Fitting a nanobody to an acyl carrier protein

The surface this nanobody covers is a largely helical face of an acyl carrier protein from Streptomycetaceae, together with a neighboring loop. It mixes hydrophobic side chains with small polar ones and a few arginines. All structures and outcomes here are computed predictions of the interface, with nothing measured at the bench.

The target sequence is: MNHIHDEVRKFLIERGMPAEFADGDDLFAVGGLSSLMAMQIVTWVERHFDIPVRADDLRLTNFRSVESICAFIESRTSSLSVTTTGLR

The starting nanobody is: QVQLQESGGGLVQAGGSLRLSCAASGSSLSGYTMGWYRQAPGKEREFVAGINENYLASYADSVKGRFTISRDNDTVYLQMNSLKPEDTAVYYCAALRLHPDVLNLMSLYWGQGTQVTVSS

Backbone model:
Amino acid sequence: MNHIHDEVRKFLIERGMPAEFADGDDLFAVGGLSSLMAMQIVTWVERHFDIPVRADDLRLTNFRSVESICAFIESRTSSLSVTTTGLR
Amino acid sequence: QVQLQESGGGLVQAGGSLRLSCAASGSSLSGYTMGWYRQAPGKEREFVAGINENYLASYADSVKGRFTISRDNDTVYLQMNSLKPEDTAVYYCAALRLHPDVLNLMSLYWGQGTQVTVSS
């Protein structure tokens, strides 16, 4: 959790989010999150954490806040450790 | 379903230029945000450039001023100038579309990749 949280916040701040946003803040409301940022978030999560983002997972609600992004990553990392099929 | 195919990669000497293309089939790129990513051996795939449906472009700091992304209805391009050995990688095209009328779902597609090798 703490490492994932820190990496997610760092990623967003490096791409223009203000350093003072809360973990529960709606990224589309507070930062003017664009489709360009949404693309970078989704593709970064998929590749950096080596988790597949399936069609059913591709929902804005999964990526709308730091809390949502971290919850998604944790649920998939725990699932991967139990059900990994060699997708790395 | 969108299928993406990159082309235009190859071997070029440092300081040279290449132009990559990413052609879509199966549907048009209307409504898609397009991106170029790259992956060198042993490294994570990294963002290079993106362009949305309104032609707003964004670039990684390492390529600003050297690379230009552009698009038309079914093709996205990456003009790469002043190439450096550090630009050596497989370059991937990506397409993202938002579906607000379907529970805010998104669609994400990747191309197969094209090799760019920059020799000194």
């Amino acid at each position: 959790m703490n490492h994932i949280h820190d990496e997610v916040r760092k990623f967003l701040i490096e791409r223009g989010m203000p350093a003072e946003f809360a973990d529960g803040d709606d990224l589309f409301a507070v930062g003017g999150l664009s489709s360009l940022m949404a693309m970078q978030i989704v593709t970064w999560v998929e590749r950096h954490f080596d988790i597949p983002v399936r069609a059913d997972d591709l929902r804005l609600t999964n990526f709308r806040s730091v809390e949502s992004i971290c919850a998604f990553i944790e649920s998939r990392t725990s699932s991967l450790s139990v059900t990994t099929t060699g997708l790395r | 379903q969108v299928q993406l195919q990159e082309s235009g990669g190859g071997l070029v000497q440092a300081g040279g230029s290449l132009r990559l293309s990413c052609a879509a089939s199966g549907s048009s790129l209307s409504g898609y945000t397009m991106g170029w990513y790259r992956q060198a051996p042993g490294k994570e795939r990294e963002f290079v450039a993106g362009i949305n449906e309104n032609y707003l472009a964004s670039y990684a700091d390492s390529v600003k001023g050297r690379f230009t992304i552009s698009r038309d209805n079914d093709t996205v391009y990456l003009q790469m100038n002043s190439l450096k050995p550090e630009d050596t990688a497989v370059y991937y095209c990506a397409a993202l579309r938002l579906h607000p009328d379907v529970l805010n779902l998104m669609s994400l597609y990747w191309g197969q990749g094209t090799q760019v090798t920059v020799s000194s």

Residues are numbered sequentially along each chain, with no antibody numbering scheme. At the start, the binder's CDR1 meets target S35, L36 and M39, its CDR3 reaches the target loop from L58 to L60, and its framework rests against target Q40 and T43. Every substitution is on the binder, and each variant is made from the best design so far.

The first variant combines M34V and G35A in CDR1 with L103E in CDR3. Against the starting design, predicted binding is a tie. E103 forms a salt bridge with target R59, while A35 only grazes target M39, as glycine did, and V34 makes no lasting contact. Packing is lost elsewhere against target M39, V42 and T43, which may offset the new charge pair. The starting design stays.

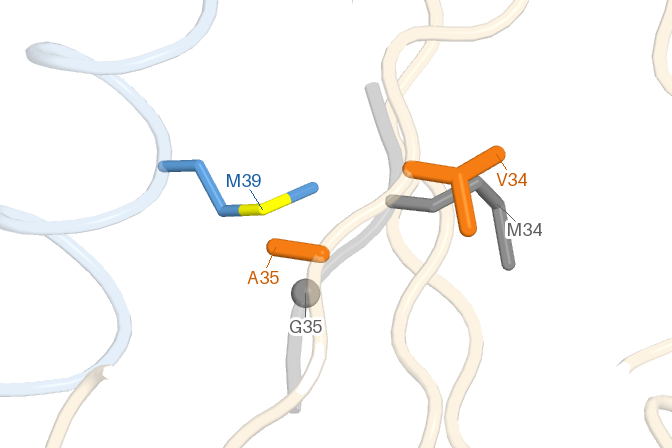
G35A and M34V beside target M39, with old side chains in gray, new ones in orange and target residues in blue. Here and below, any dashes link polar atoms that lie close in one sampled model; the text counts only contacts that most of the models share.

Once G35I, L103D and L105W are introduced, the nanobody becomes a weaker binder in the prediction. The variant has no reliable placement on the target, so its contacts cannot be read. L105 had packed against target R59, and G35 lay near target M39. Either site could be crowded by its larger replacement.

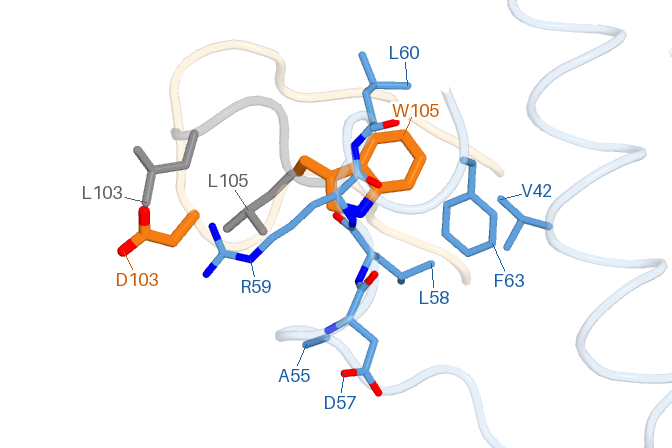
L105W and L103D, overlaid on the earlier design's pose, near target L58, R59 and L60.

For the variant with E53K in CDR2 and L96Q and L108F in CDR3, predicted binding strength shrinks sharply. Its position on the target is uncertain. E53 had no stable contact, L108 lay against target T43, and L96 covered target A38 and M39. A polar glutamine plausibly suits that last, hydrophobic spot poorly, though the three effects cannot be separated.

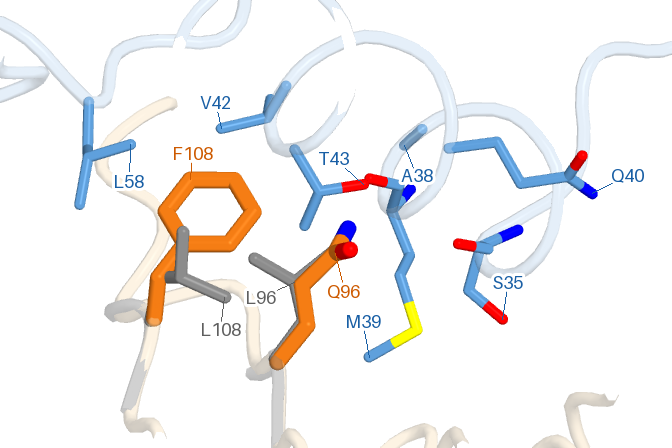
L96Q and L108F, overlaid on the earlier design's pose, with target A38, M39, V42 and T43.

With T33N, S58G and S107T on the binder, modelled binding goes down. No dependable pose emerges. Both serines were marginal contacts, whereas T33 hydrogen-bonded to target S35 and packed against target L36 and M39. Asparagine may not reproduce the fit of that short hydroxyl side chain.

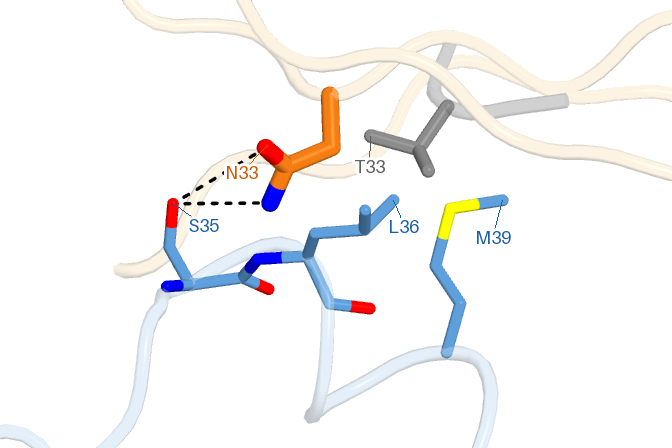
T33N with target S35, L36 and M39.

Consider S58D alone, in CDR2, which is predicted to leave binding about where it was. Like the serine, the aspartate only brushes target L36 and Q40. Its charge finds no partner in this model, and the substitution is not kept.

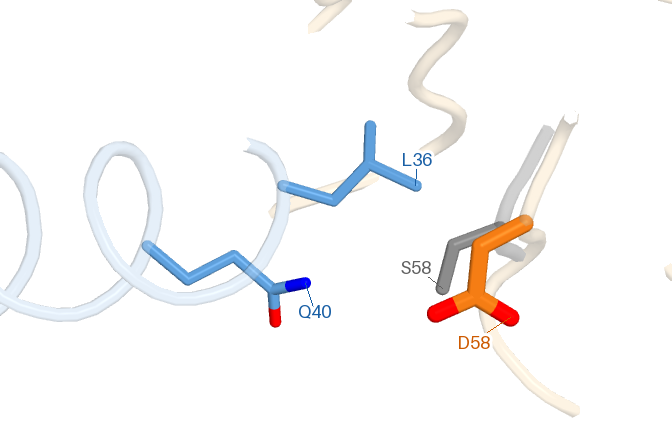
S58D with target L36 and Q40.

Next come A95S, M106N and L108T, all in CDR3, and the prediction is a large regression from the best design so far. The variant finds no clear seat. A95 was peripheral, but M106 had nestled among target V42, L58, R59, L60 and F63, and L108 against target T43. Shorter, polar replacements probably leave this mostly hydrophobic surface poorly covered.

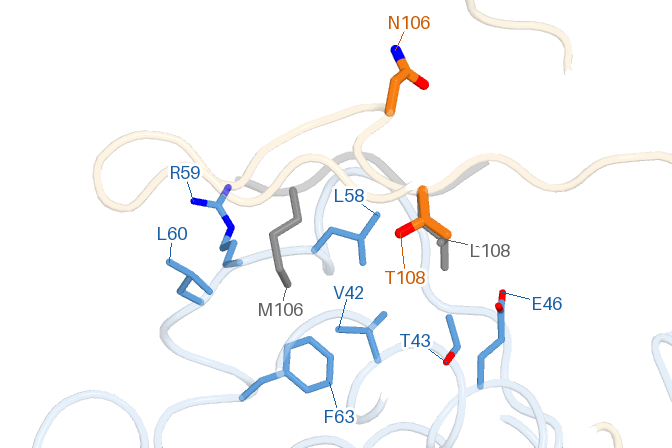
M106N and L108T, overlaid on the earlier design's pose, with target V42, T43, L58, L60 and F63.

Setting A94N, L105G and S107Y against the best design so far, the predicted advantage goes to the existing design. The new arrangement is too uncertain to interpret. Glycine removes the side chain that leaned on target R59, while the other substitutions add bulk at light contacts with target M39 and L58. Any of these could contribute.

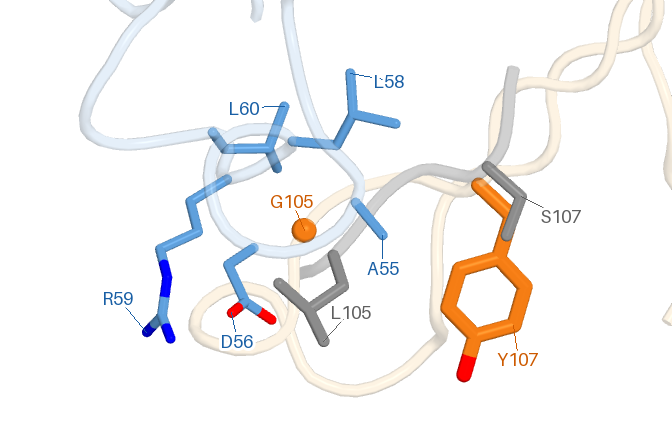
L105G and S107Y near target D56, L58 and R59.

Once T33Y, G35D and L105F are in place, the nanobody is expected to be a much weaker binder. The model cannot place it with confidence. F105 replaces the leucine against target R59, Y33 brings a ring to the close contact with target S35, and D35 puts a charge near target M39. Crowding or a buried charge at CDR1 would be a reasonable explanation.

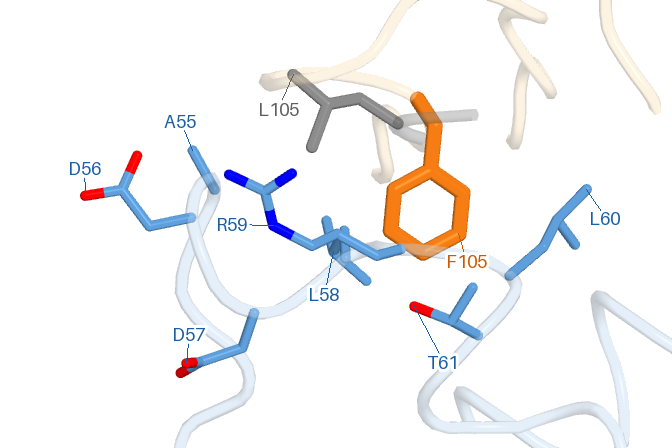
L105F, overlaid on the earlier design's pose, near target D56, L58, R59 and L60.

For the E53Y, S107G and L108G variant, computed binding strength falls steeply. There is no trustworthy pose. Of the original residues, only L108 made a firm contact, with target T43. Removing it and placing two glycines in a row may both strip away packing and loosen CDR3.

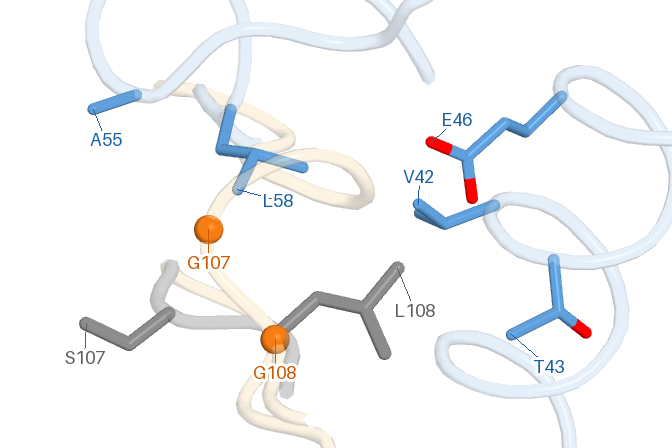
L108G and S107G, overlaid on the earlier design's pose, with target V42, T43 and L58.

With T33S, L105Y and L108F on the binder, predicted binding goes up. S33 keeps the hydrogen bond to target S35 and adds one to the backbone of target L36, though it no longer packs on target M39. F108 spreads across target M39, V42, T43 and L58, where leucine reached only the threonine. Y105 sits more loosely by target R59 than leucine did, and binder R45 loses an unfavorable close approach to target R47.

The ring at binder position 108 looks well suited to its broad hydrophobic patch, but it also appeared in the much weaker variant with E53K and L96Q, so it guarantees nothing alone. All three substitutions are carried forward.

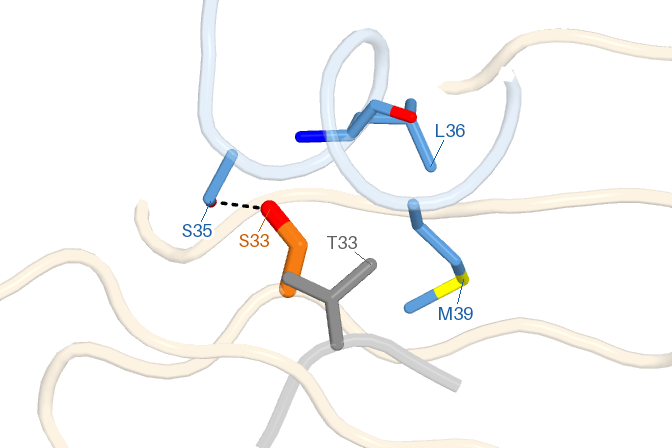
T33S with target S35, L36 and M39.

Consider L98I, L103F and N104G in CDR3, which together improve modelled binding. I98 retains leucine's contacts with target F28 and S35 and also reaches target L60, perhaps because its branching fits better. G104 gives up packing on target L60 but keeps the backbone hydrogen bond to it, which needs no side chain. F103 only skims the target loop. The credit cannot be divided, and the trio joins the best design so far.

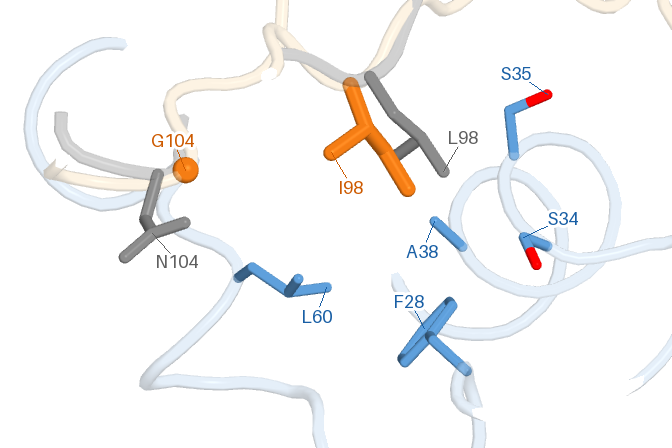
L98I and N104G with target F28, S35 and L60.

The next variant tries S58D on this updated design, and the prediction shows essentially no change. The aspartate now hydrogen-bonds to target Q40, where serine only brushed target L36. An exposed hydrogen bond may gain little over one to water. Serine stays.

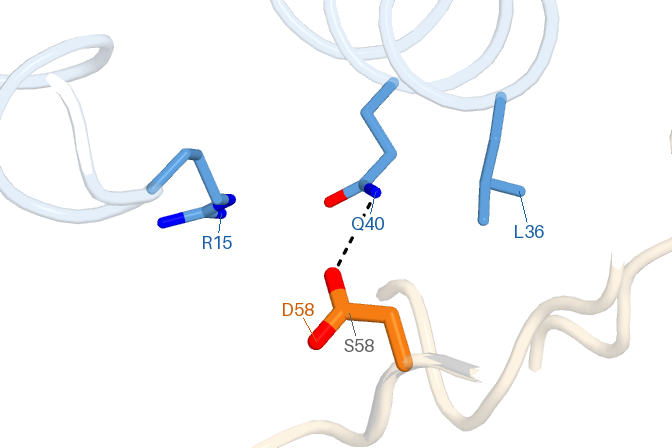
S58D with target R15, L36 and Q40.

Comparing S33F, L56N and G104Y with the best design so far, the existing design has a large predicted advantage. The variant has no settled orientation. L56 was only a light contact with target L36, but F33 removes the hydroxyl that bonded to target S35 and L36. Y104 adds a ring where the binder's backbone met that of target L60. Both rings may obstruct a close approach.

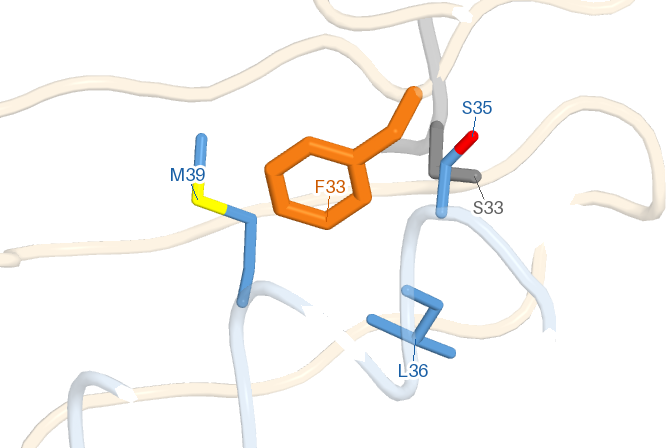
S33F with target S35, L36 and M39.

Once N52D is introduced in CDR2, the nanobody becomes a tighter binder in the prediction. The contacts hardly explain it: asparagine grazed target L36, and aspartate grazes target S34 and L36. A negative charge near the start of a helix is often favorable and might help here. As the only substitution, N52D earns the credit and is kept.

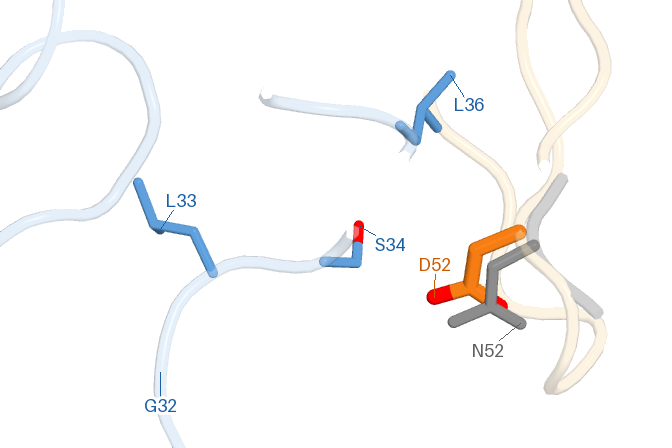
N52D with target G32, L33, S34 and L36.

For the S33F, E53A and F108W variant, expected binding strength drops greatly. Its contacts cannot be resolved with confidence. By now both S33 and E53 hydrogen-bond to target S35, and the variant removes both side-chain partners. Tryptophan may also outgrow the space F108 filled by target M39, V42, T43 and L58.

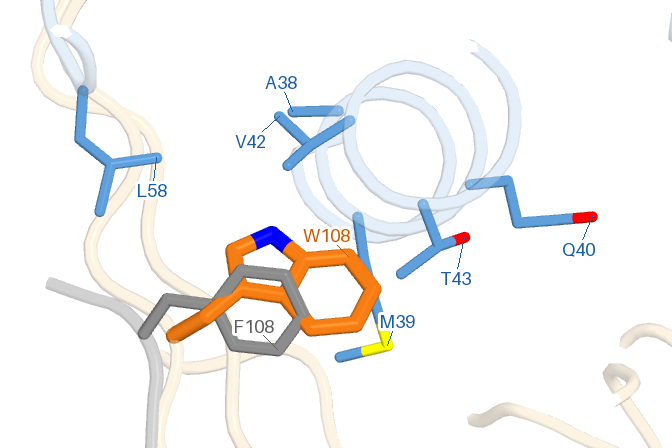
F108W, overlaid on the earlier design's pose, with target M39, V42, T43 and L58.

With G50M alone in the binder's CDR2, predicted binding is far down, and no convincing pose remains. Glycine made only a faint contact with target L36, so its value is probably the room it leaves. A methionine could collide with that leucine or disturb the binder's own fold.

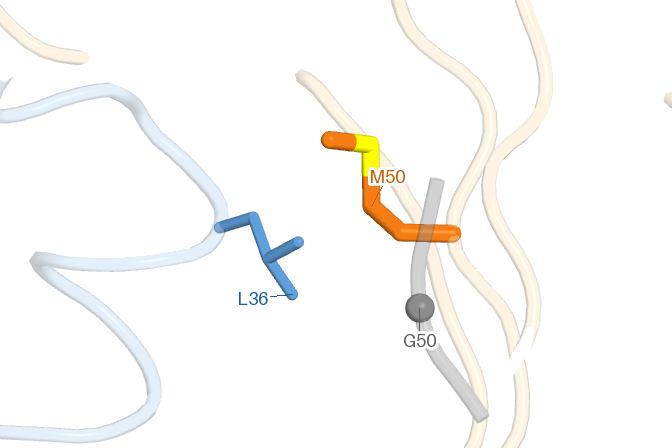
G50M beside target L36.

Consider S58D with the CDR3 substitutions L96F and V102E, a combination predicted to improve binding. D58 now forms a salt bridge with target R15 as well as a hydrogen bond to target Q40. F96 keeps leucine's hydrophobic contact with target A38 and M39 while losing target S35. E102, like valine, has no persistent contact.

Elsewhere, binder I98, P100 and Y105 gain packing on target A38, L60 and D56 respectively, while some packing on target S35 and M39 disappears. Since S58D alone tied twice, the gain probably depends on the accompanying changes or the updated background. All three are kept.

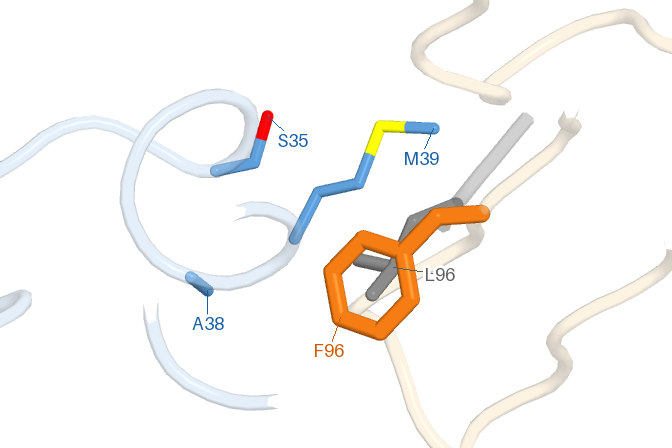
L96F with target S35, A38 and M39.

Then come G50W, A94L and G104Y, predicted to be a large step back from the best design so far. The binder's placement becomes unreliable. Each enlarges a small residue lying near the target: G50 by target L36, A94 by target M39, and G104 by the target loop. Crowding is a likely cause, consistent with the earlier G50M result.

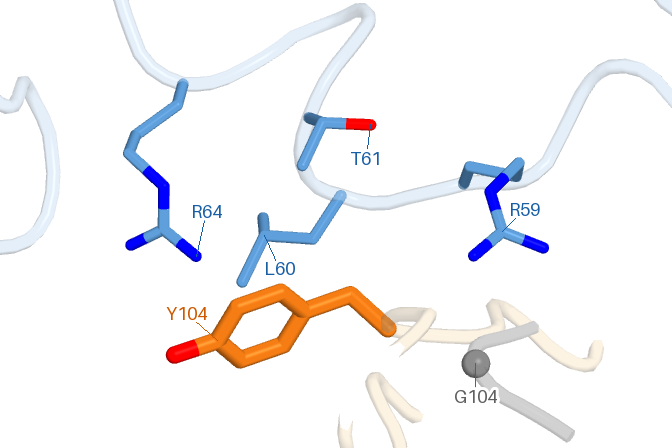
G104Y, overlaid on the earlier design's pose, with target R59, L60, T61 and R64.

The best design overall carries T33S, N52D, S58D, L96F, L98I, V102E, L103F, N104G, L105Y and L108F. It has a confidently modelled interface and is predicted to bind far better than the starting nanobody.

Its sequence is: QVQLQESGGGLVQAGGSLRLSCAASGSSLSGYSMGWYRQAPGKEREFVAGIDENYLADYADSVKGRFTISRDNDTVYLQMNSLKPEDTAVYYCAAFRIHPDEFGYMSFYWGQGTQVTVSS

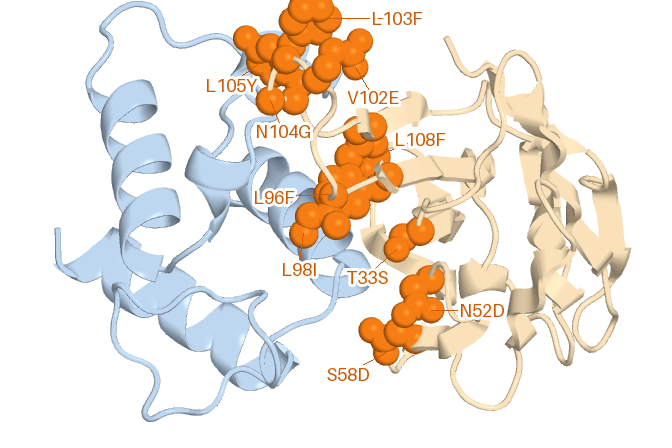
The whole final complex, with the target in pale blue, the binder in pale orange and side chains that differ from the start as orange spheres.

For this target, the predictions favor a hydrophobic CDR3. Binder F96 covers target A38 and M39, I98 spans target F28 to L60, and F108 lies over target M39, V42 and T43. Binder M106 packs against target L58, L60 and F63 and pairs its backbone with target L58. Binder Y105 rests on target D56 and R59, while framework Y37, F47 and W110 support the contact along target Q40 and T43.

Around that core, the predictions favor a small hydroxyl side chain at binder position 33, joined by E53 in hydrogen-bonding to target S35. They also favor aspartate at binder position 52, and accommodate another at 58, facing target R15 and Q40.

The clearest thing to avoid is bulk at binder position 50. Evidence from combined substitutions also argues against large residues at binder positions 33, 35, 94 and 104, and against polar or much smaller replacements at 96, 106 and 108.